Changing a nanobody against the MlaB component of a Nocardioides ABC-type transporter

Target MlaB sequence: MNHPAPADSLRIHHTAPGDLRVTGGVYEQEDLERLDFEVTGATEGFTRNVSLDLSDIDFLPSLAVGTLIALARRAERDGVAVTLTARAGTLAHRVLSVVGVPVGEPAGGTGDLVG

Starting nanobody, numbered sequentially like the target: QVQLVESGGGLVQAGDSLRLSCAASGRTSSRDIVGWFRQALGKEREFVAVILLSAGSTYYTDSVKGRFTISRDNAKNTVYLQMNSLKPEDTAVYYCARGRLSFGSKFNKEDAYDYWGQGTQVTVSS

A model of the two together, with the target as the first chain:
């Protein structure tokens, strides 16, 4: 039996080919499966680079970060980049930075901590 | 072991709608994906759409986006393909296929699917 998603559950928006924006949060195993499915689909069978904008995500637990890292590594095996981006000052930017995961700025920036 | 039976194909005119069904029997899993593929005469079989049964997430090939909708009824173990605004180029044998979502699957490729139905003909006349 499928468990219904919470009201603020994960949503993935396709803003352009290969460009994804995430809202909601990763709360359940079903959200992790959705994340894997949607990112993998956007690569078109690991033939197209994907940019995943996490700026507006509400909840990004360590298991979700691990899944995204693993997807990026999986894509690298086929020569495809899965790039994680988040605006500086957001939850996602801080989480990814603390863990040591490369995080870009949306629109091509590589923003980081202000020193 | 899973057996898949497609139904709902037929002859229609351009602009019409059809709904295809894919009923499954046997052992299934919440991690299953169900895809629709189609094969026009003299061409290779091509991906149309896929649904992740657990989450209901979907993905479509570009030529059908906005016209086709894949959906599921888990209680009936059935997946549907609603085809609206049909065009002559949609004419094909439509196959449903079922596989298990594995990490980083290429689910727009036939290799992702372990079980296949026998196909149902859709013919769209101009």
């Amino acid at each position: 039996m499928n468990h219904p998603a919470p009201a603020d559950s994960l949503r993935i928006h396709h803003t352009a080919p290969g460009d994804l924006r995430v809202t909601g949060g990763v709360y359940e195993q079903e959200d992790l499966e959705r994340l894997d499915f949607e990112v993998t689909g956007a690569t078109e069978g690991f033939t197209r680079n994907v940019s995943l904008d996490l700026s507006d995500i509400d909840f990004l637990p360590s298991l979700a970060v691990g899944t995204l890292i693993a997807l990026a590594r999986r894509a690298e095996r086929d020569g495809v980049a899965v790039t994680l981006t988040a605006r500086a000052g957001t939850l996602a930017h801080r989480v990814l930075s603390v863990v040591g995961v490369p995080v870009g700025e949306p629109a091509g920036g590589t923003g980081d901590l202000v020193g | 072991q899973v057996q898949l039976v497609e139904s709902g194909g037929g002859l229609v005119q351009a602009g019409d709608s059809l709904r295809l069904s894919c009923a499954a029997s046997g052992r299934t899993s919440s991690r299953d994906i169900v895809g629709w593929f189609r094969q026009a005469l003299g061409k290779e079989r091509e991906f149309v759409a896929v649904i992740l049964l657990s989450a209901g997430s979907t993905y479509y090939t570009d030529s059908v986006k906005g016209r086709f909708t894949i959906s599921r009824d888990n209680a009936k173990n059935t997946v549907y393909l609603q085809m609206n605004s049909l065009k002559p180029e949609d004419t094909a044998v439509y196959y449903c296929a079922r596989g298990r979502l594995s990490f980083g699957s290429k689910f727009n490729k036939e290799d992702a699917y372990d079980y296949w139905g026998q196909g149902t003909q859709v013919t769209v006349s101009s």

Every structure and binding outcome here comes from prediction, and nothing was measured.

Round 1 tried L52V/A55V in CDR2. L52 had packed against target E33 and F37, and A55 against target E30 and R34. The modelled interface deteriorated sharply, so the starting sequence remained the working design. No reliable binding pose emerged, leaving the contribution of each change unclear.

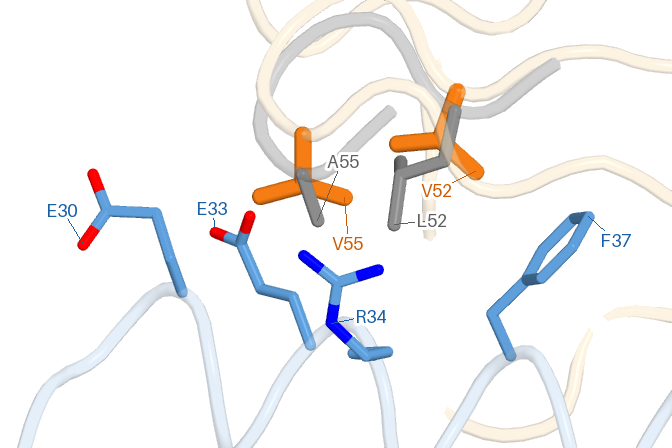
L52V/A55V near target E30, E33, R34 and F37, with old side chains gray, new ones orange and target residues blue. The close-ups each come from a single predicted structure, whose polar contacts are dashed; only those that persist from model to model count as bonds in the text.

Round 2 paired S57T in CDR2 with S105G in CDR3. S57 had rested on target F37, while S105 only grazed target T40. The pair was expected to reduce affinity and was dropped. T57 added contact with target E38 and Y59 gained a hydrogen bond to target E44, but nanobody I33 left target F37. Either threonine's branching or glycine's flexibility may have been costly.

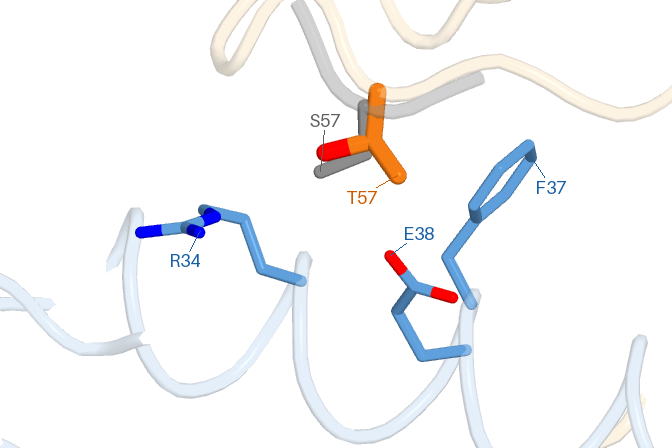
S57T beside target R34, F37 and E38.

Round 3 made N108G, at a CDR3 residue that brushed target E44 and G45. Predicted affinity was essentially unchanged, and N108 stayed. Glycine made no lasting target contact, suggesting that asparagine contributed little at this stage.

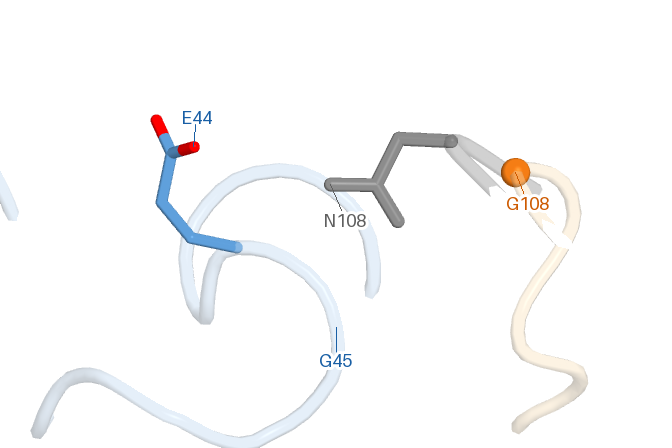
N108G near target E44 and G45.

Round 4 combined Y59H in CDR2 with S102G in CDR3. Y59 had packed on target F37 and G41, and S102 had skimmed target D36. The modelled interface improved, and this became the working design. H59 kept the packing and added hydrogen bonds to target E44 and the G41 backbone, while G102 remained peripheral. Nanobody R31 lost its salt bridge to target E33, and I33 its contact with target F37. Histidine's compact, polar ring plausibly suited this helix end, though neither change was tested alone.

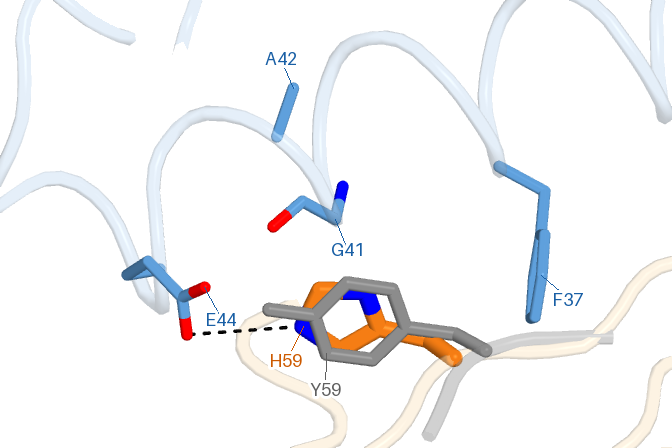
Y59H with target F37, G41, A42 and E44.

Round 5 introduced G104N in CDR3, where glycine's backbone hydrogen-bonded to target D36. This was expected to reduce affinity, and glycine was retained. N104 packed against target L71 and R74, but the backbone bond disappeared and neighboring F103 lost its hold on target A70 and L71. Making room for a side chain probably shifted the loop.

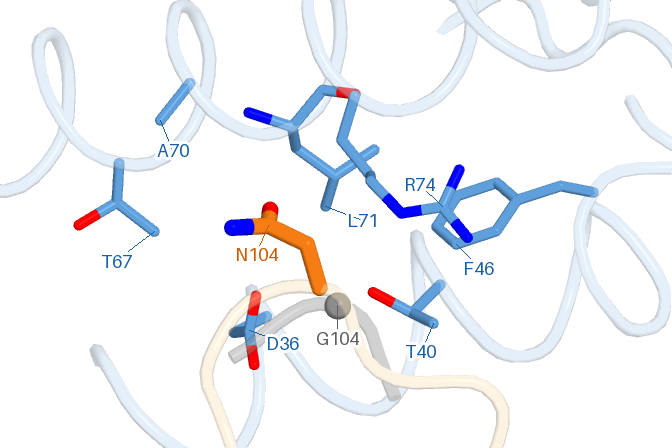
G104N among target D36, A70, L71 and R74.

Round 6 tested A55V alone, at the alanine lying against target E30 and R34. The change was expected to enhance affinity and joined the working design. Valine touched the same residues, and R31 regained its salt bridge to target E33. The extra methyl groups probably fitted more snugly against the carbon stretches of the two charged side chains. This also cast suspicion on L52V in round 1, although the background then was different.

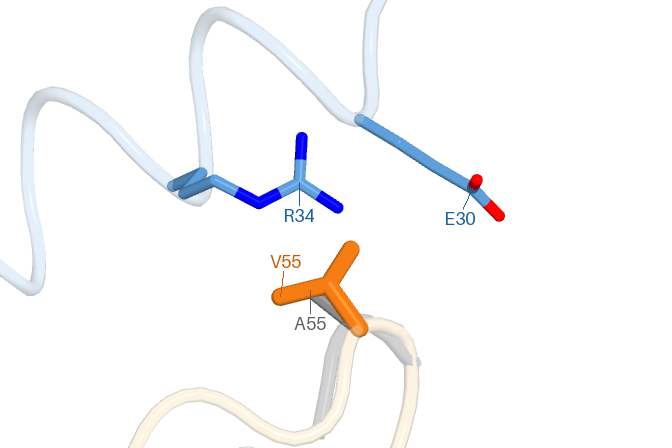
A55V against target E30 and R34.

Round 7 tried N108H. In the working design, N108 now hydrogen-bonded to the backbone of target E44. The modelled interface deteriorated severely, and the change was discarded. Histidine lay against target G45 without that bond, and nanobody L101 lost a contact with target F37. Since glycine had been tolerated earlier, the ring's bulk may have mattered more than the missing bond.

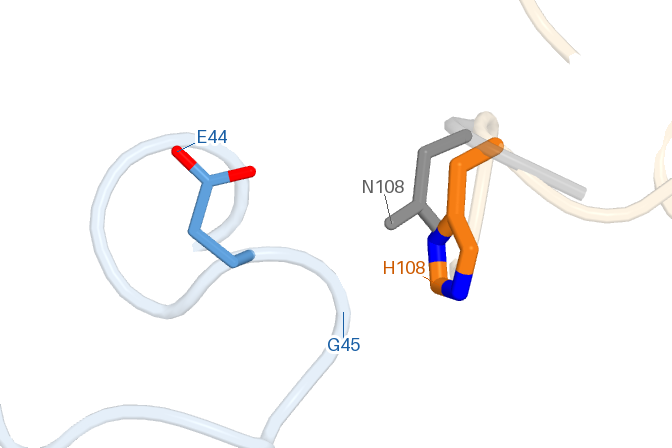
N108H beside target E44 and G45.

Round 8 made H59L, replacing a residue that packed on target F37 and G41 and hydrogen-bonded to target E44 and the G41 backbone. A reduction in affinity was expected, so H59 stayed. Leucine kept only the G41 packing. S57 gained a hydrogen bond to target R34 and L101 moved from target F37 to E33, apparently too little to make up for a side chain unable to form hydrogen bonds.

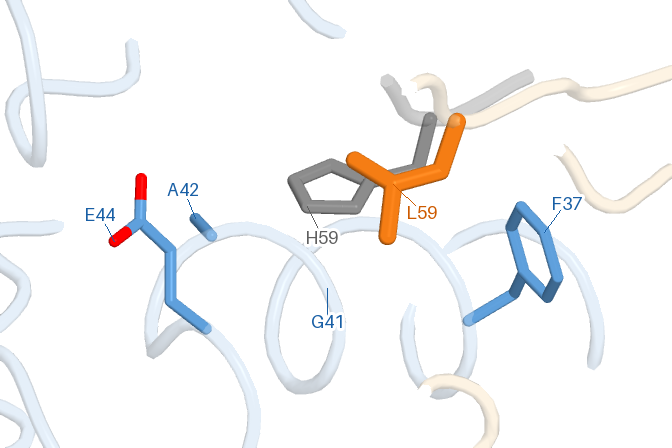
H59L with target F37, G41, A42 and E44.

Round 9 tested F107Y/N108Q in CDR3. F107 had packed on target F37, T40 and G41, next to N108 and its bond to the target E44 backbone. The modelled interface deteriorated, and neither change was kept. Y107 hydrogen-bonded to the backbone of target F37 and G41 but packed only on F37, while Q108 made just glancing contact. H59 also left target F37. The new polar contacts seemed not to repay these losses.

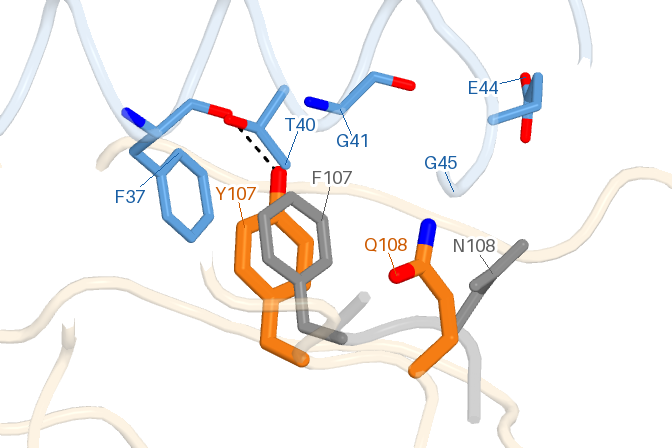
F107Y/N108Q near target F37, T40, G41, E44 and G45.

Round 10 brought F103Y/F107D to CDR3. F103 had covered target A70 and L71, and F107 target F37, T40 and G41. Affinity was expected to fall steeply, and both phenylalanines were retained. Y103 turned to target D36 and hydrogen-bonded to target Q29, D107 hardly reached target F37, and H59 lost both hydrogen bonds. The pair gave up two nonpolar patches and put negative charge near an acidic helix, any of which could have hurt.

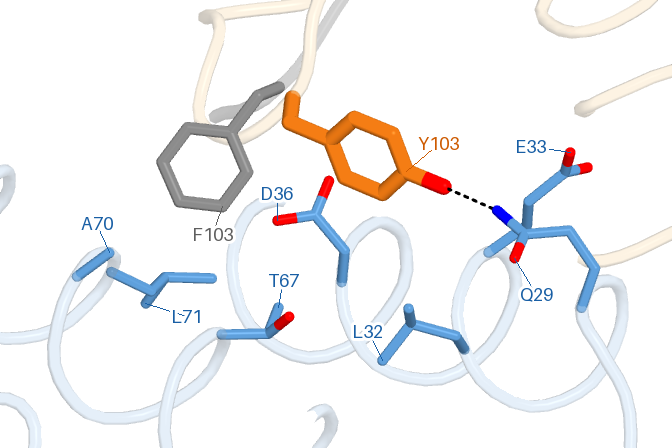
F103Y among target Q29, D36, A70 and L71.

Round 11 combined H59Y/G104M. H59 had supplied packing on target F37 and G41 and bonds to G41 and E44, and G104 its backbone bond to target D36. The modelled interface deteriorated greatly, leaving the working design as it was. Y59 kept both hydrogen bonds but lost the F37 packing. M104 kept the D36 bond and reached target F46, A70, L71 and R74, while F103 picked up contact with target D36. Crowding of the loop was possible, but the two changes could not be separated.

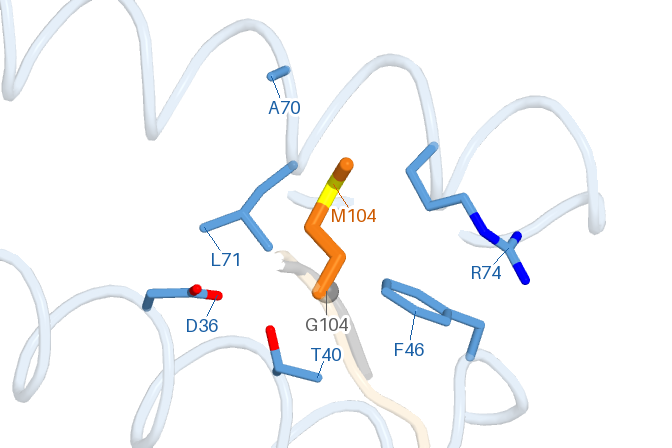
G104M among target D36, F46, A70, L71 and R74.

Round 12 paired R31Y in CDR1 with G104L. R31 had formed the salt bridge to target E33, and G104 the backbone bond to target D36. A large reduction in affinity was expected, and the pair was dropped. Y31 had no stable partner on the target. L104 preserved the backbone bond and packed on target F46, L71 and R74, with F103 again touching target D36. The lost charge pair, added bulk at 104, or both were probably responsible.

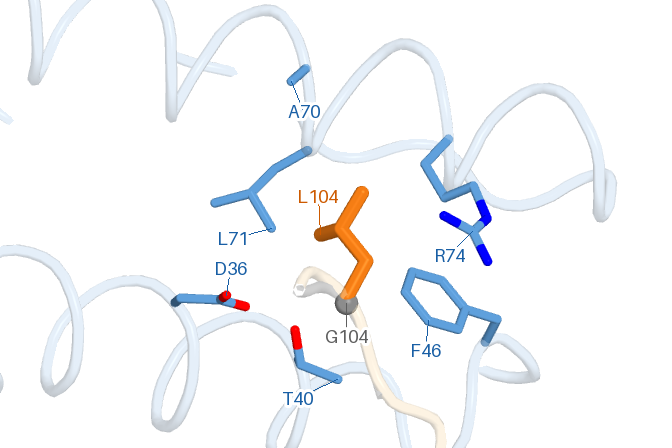
G104L among target D36, F46, L71 and R74.

Round 13 tried G102F, at a residue only faintly in touch with target D36. The modelled interface held about steady, and G102 stayed. Phenylalanine made equally little contact, suggesting that its ring pointed away from the target.

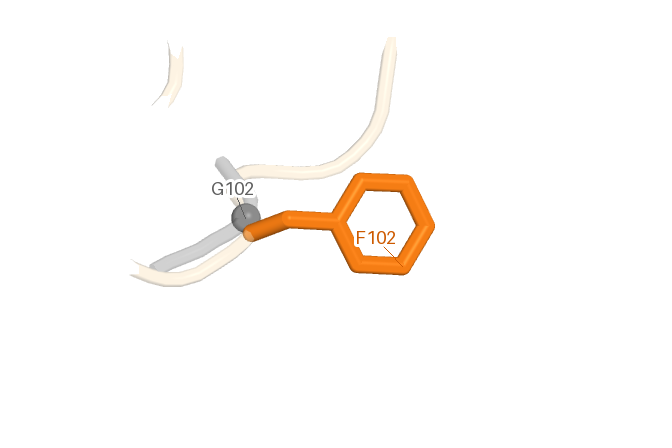
G102F, with no target residue near enough to be drawn.

Round 14 made G102D/N108F. G102 had grazed target D36, and N108 had bonded to the target E44 backbone. The pair was expected to reduce affinity substantially and was not kept. D102 stayed peripheral, F108 lay on target G45, and H59 lost both hydrogen bonds, although G104 gained a backbone bond to target R74. A ring at 108 may again have been too bulky, but an aspartate near target D36 could also have been repelled.

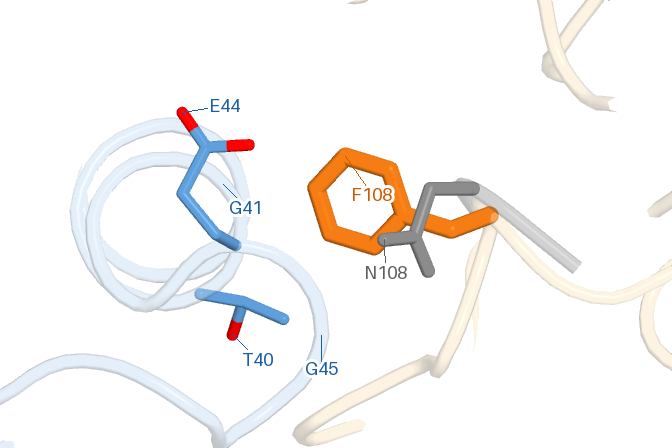
N108F near target T40, G41, E44 and G45.

Round 15 introduced V50F in CDR2, where valine packed on target F37. The modelled interface deteriorated drastically, and V50 was retained. No dependable pose was found. With several nanobody side chains already surrounding target F37, there was probably no room for another ring.

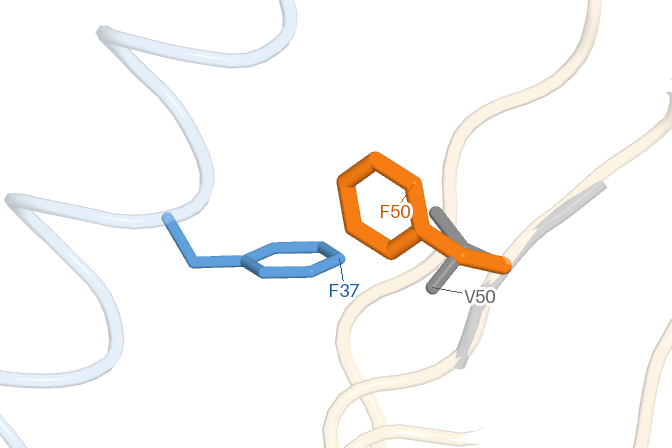
V50F laid onto the working design's pose beside target F37.

Round 16 tested V55D/S57I in CDR2. V55 had packed on target E30 and R34, while S57 touched target F37 and by now hydrogen-bonded to target E38. Expected affinity dropped sharply, and both changes were discarded. D55 formed a salt bridge with target R34, and I57 packed on target R34, F37 and E38. However, L52 and S54 lost their contacts with target E33, and H59 its bond to target E44. Charge near target E30 or bulk at 57 may have displaced the loop.

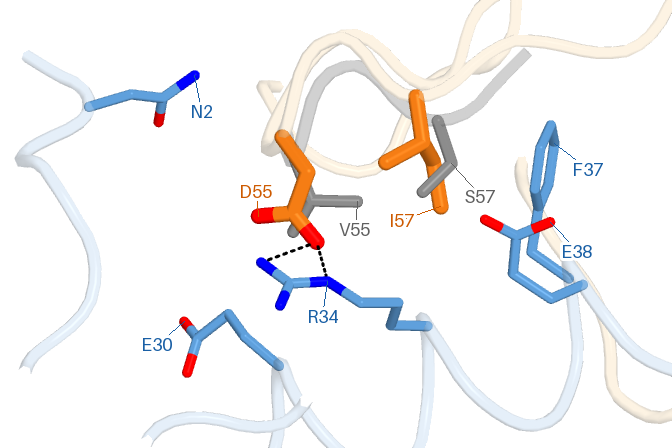
V55D/S57I near target E30, R34, F37 and E38.

The best design was the working design from round 6, carrying A55V/Y59H/S102G. It had a confidently modelled interface and was expected to enhance affinity greatly over the start.

Final nanobody sequence: QVQLVESGGGLVQAGDSLRLSCAASGRTSSRDIVGWFRQALGKEREFVAVILLSVGSTHYTDSVKGRFTISRDNAKNTVYLQMNSLKPEDTAVYYCARGRLGFGSKFNKEDAYDYWGQGTQVTVSS

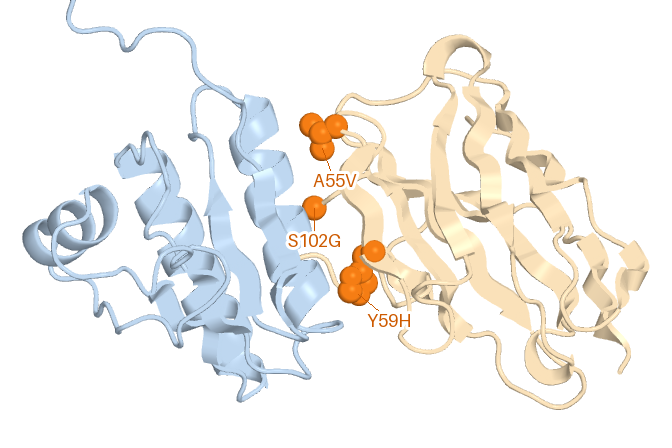
The final complex, with the target pale blue, the nanobody pale orange and side chains that differ from the start as orange spheres.

The predictions favored a close, mostly nonpolar fit around target F37, supplied by nanobody V50, L52, S57, H59, L101 and F107. They also favored valine at 55 against target E30 and R34, and phenylalanine at 103 on target A70 and L71. Polar contacts bordered this core: R31 and S54 with target E33, S57 with target E38, and H59, framework K65 and N108 with target E44. K106, never varied, paired with target D78 and packed on target G45 and F46.

Position 59 did best with a ring able to hydrogen-bond, 104 with glycine, and 57 and 108 with small side chains, while 102 accepted either glycine or phenylalanine. The predictions argued against bulk at 50, 104 and 108 and, less certainly because those changes came in pairs, against shortening L52, replacing R31, making F103 or F107 more polar, or adding aspartates near this acidic surface. Additional contacts were generally not favored when they came at the expense of existing ones.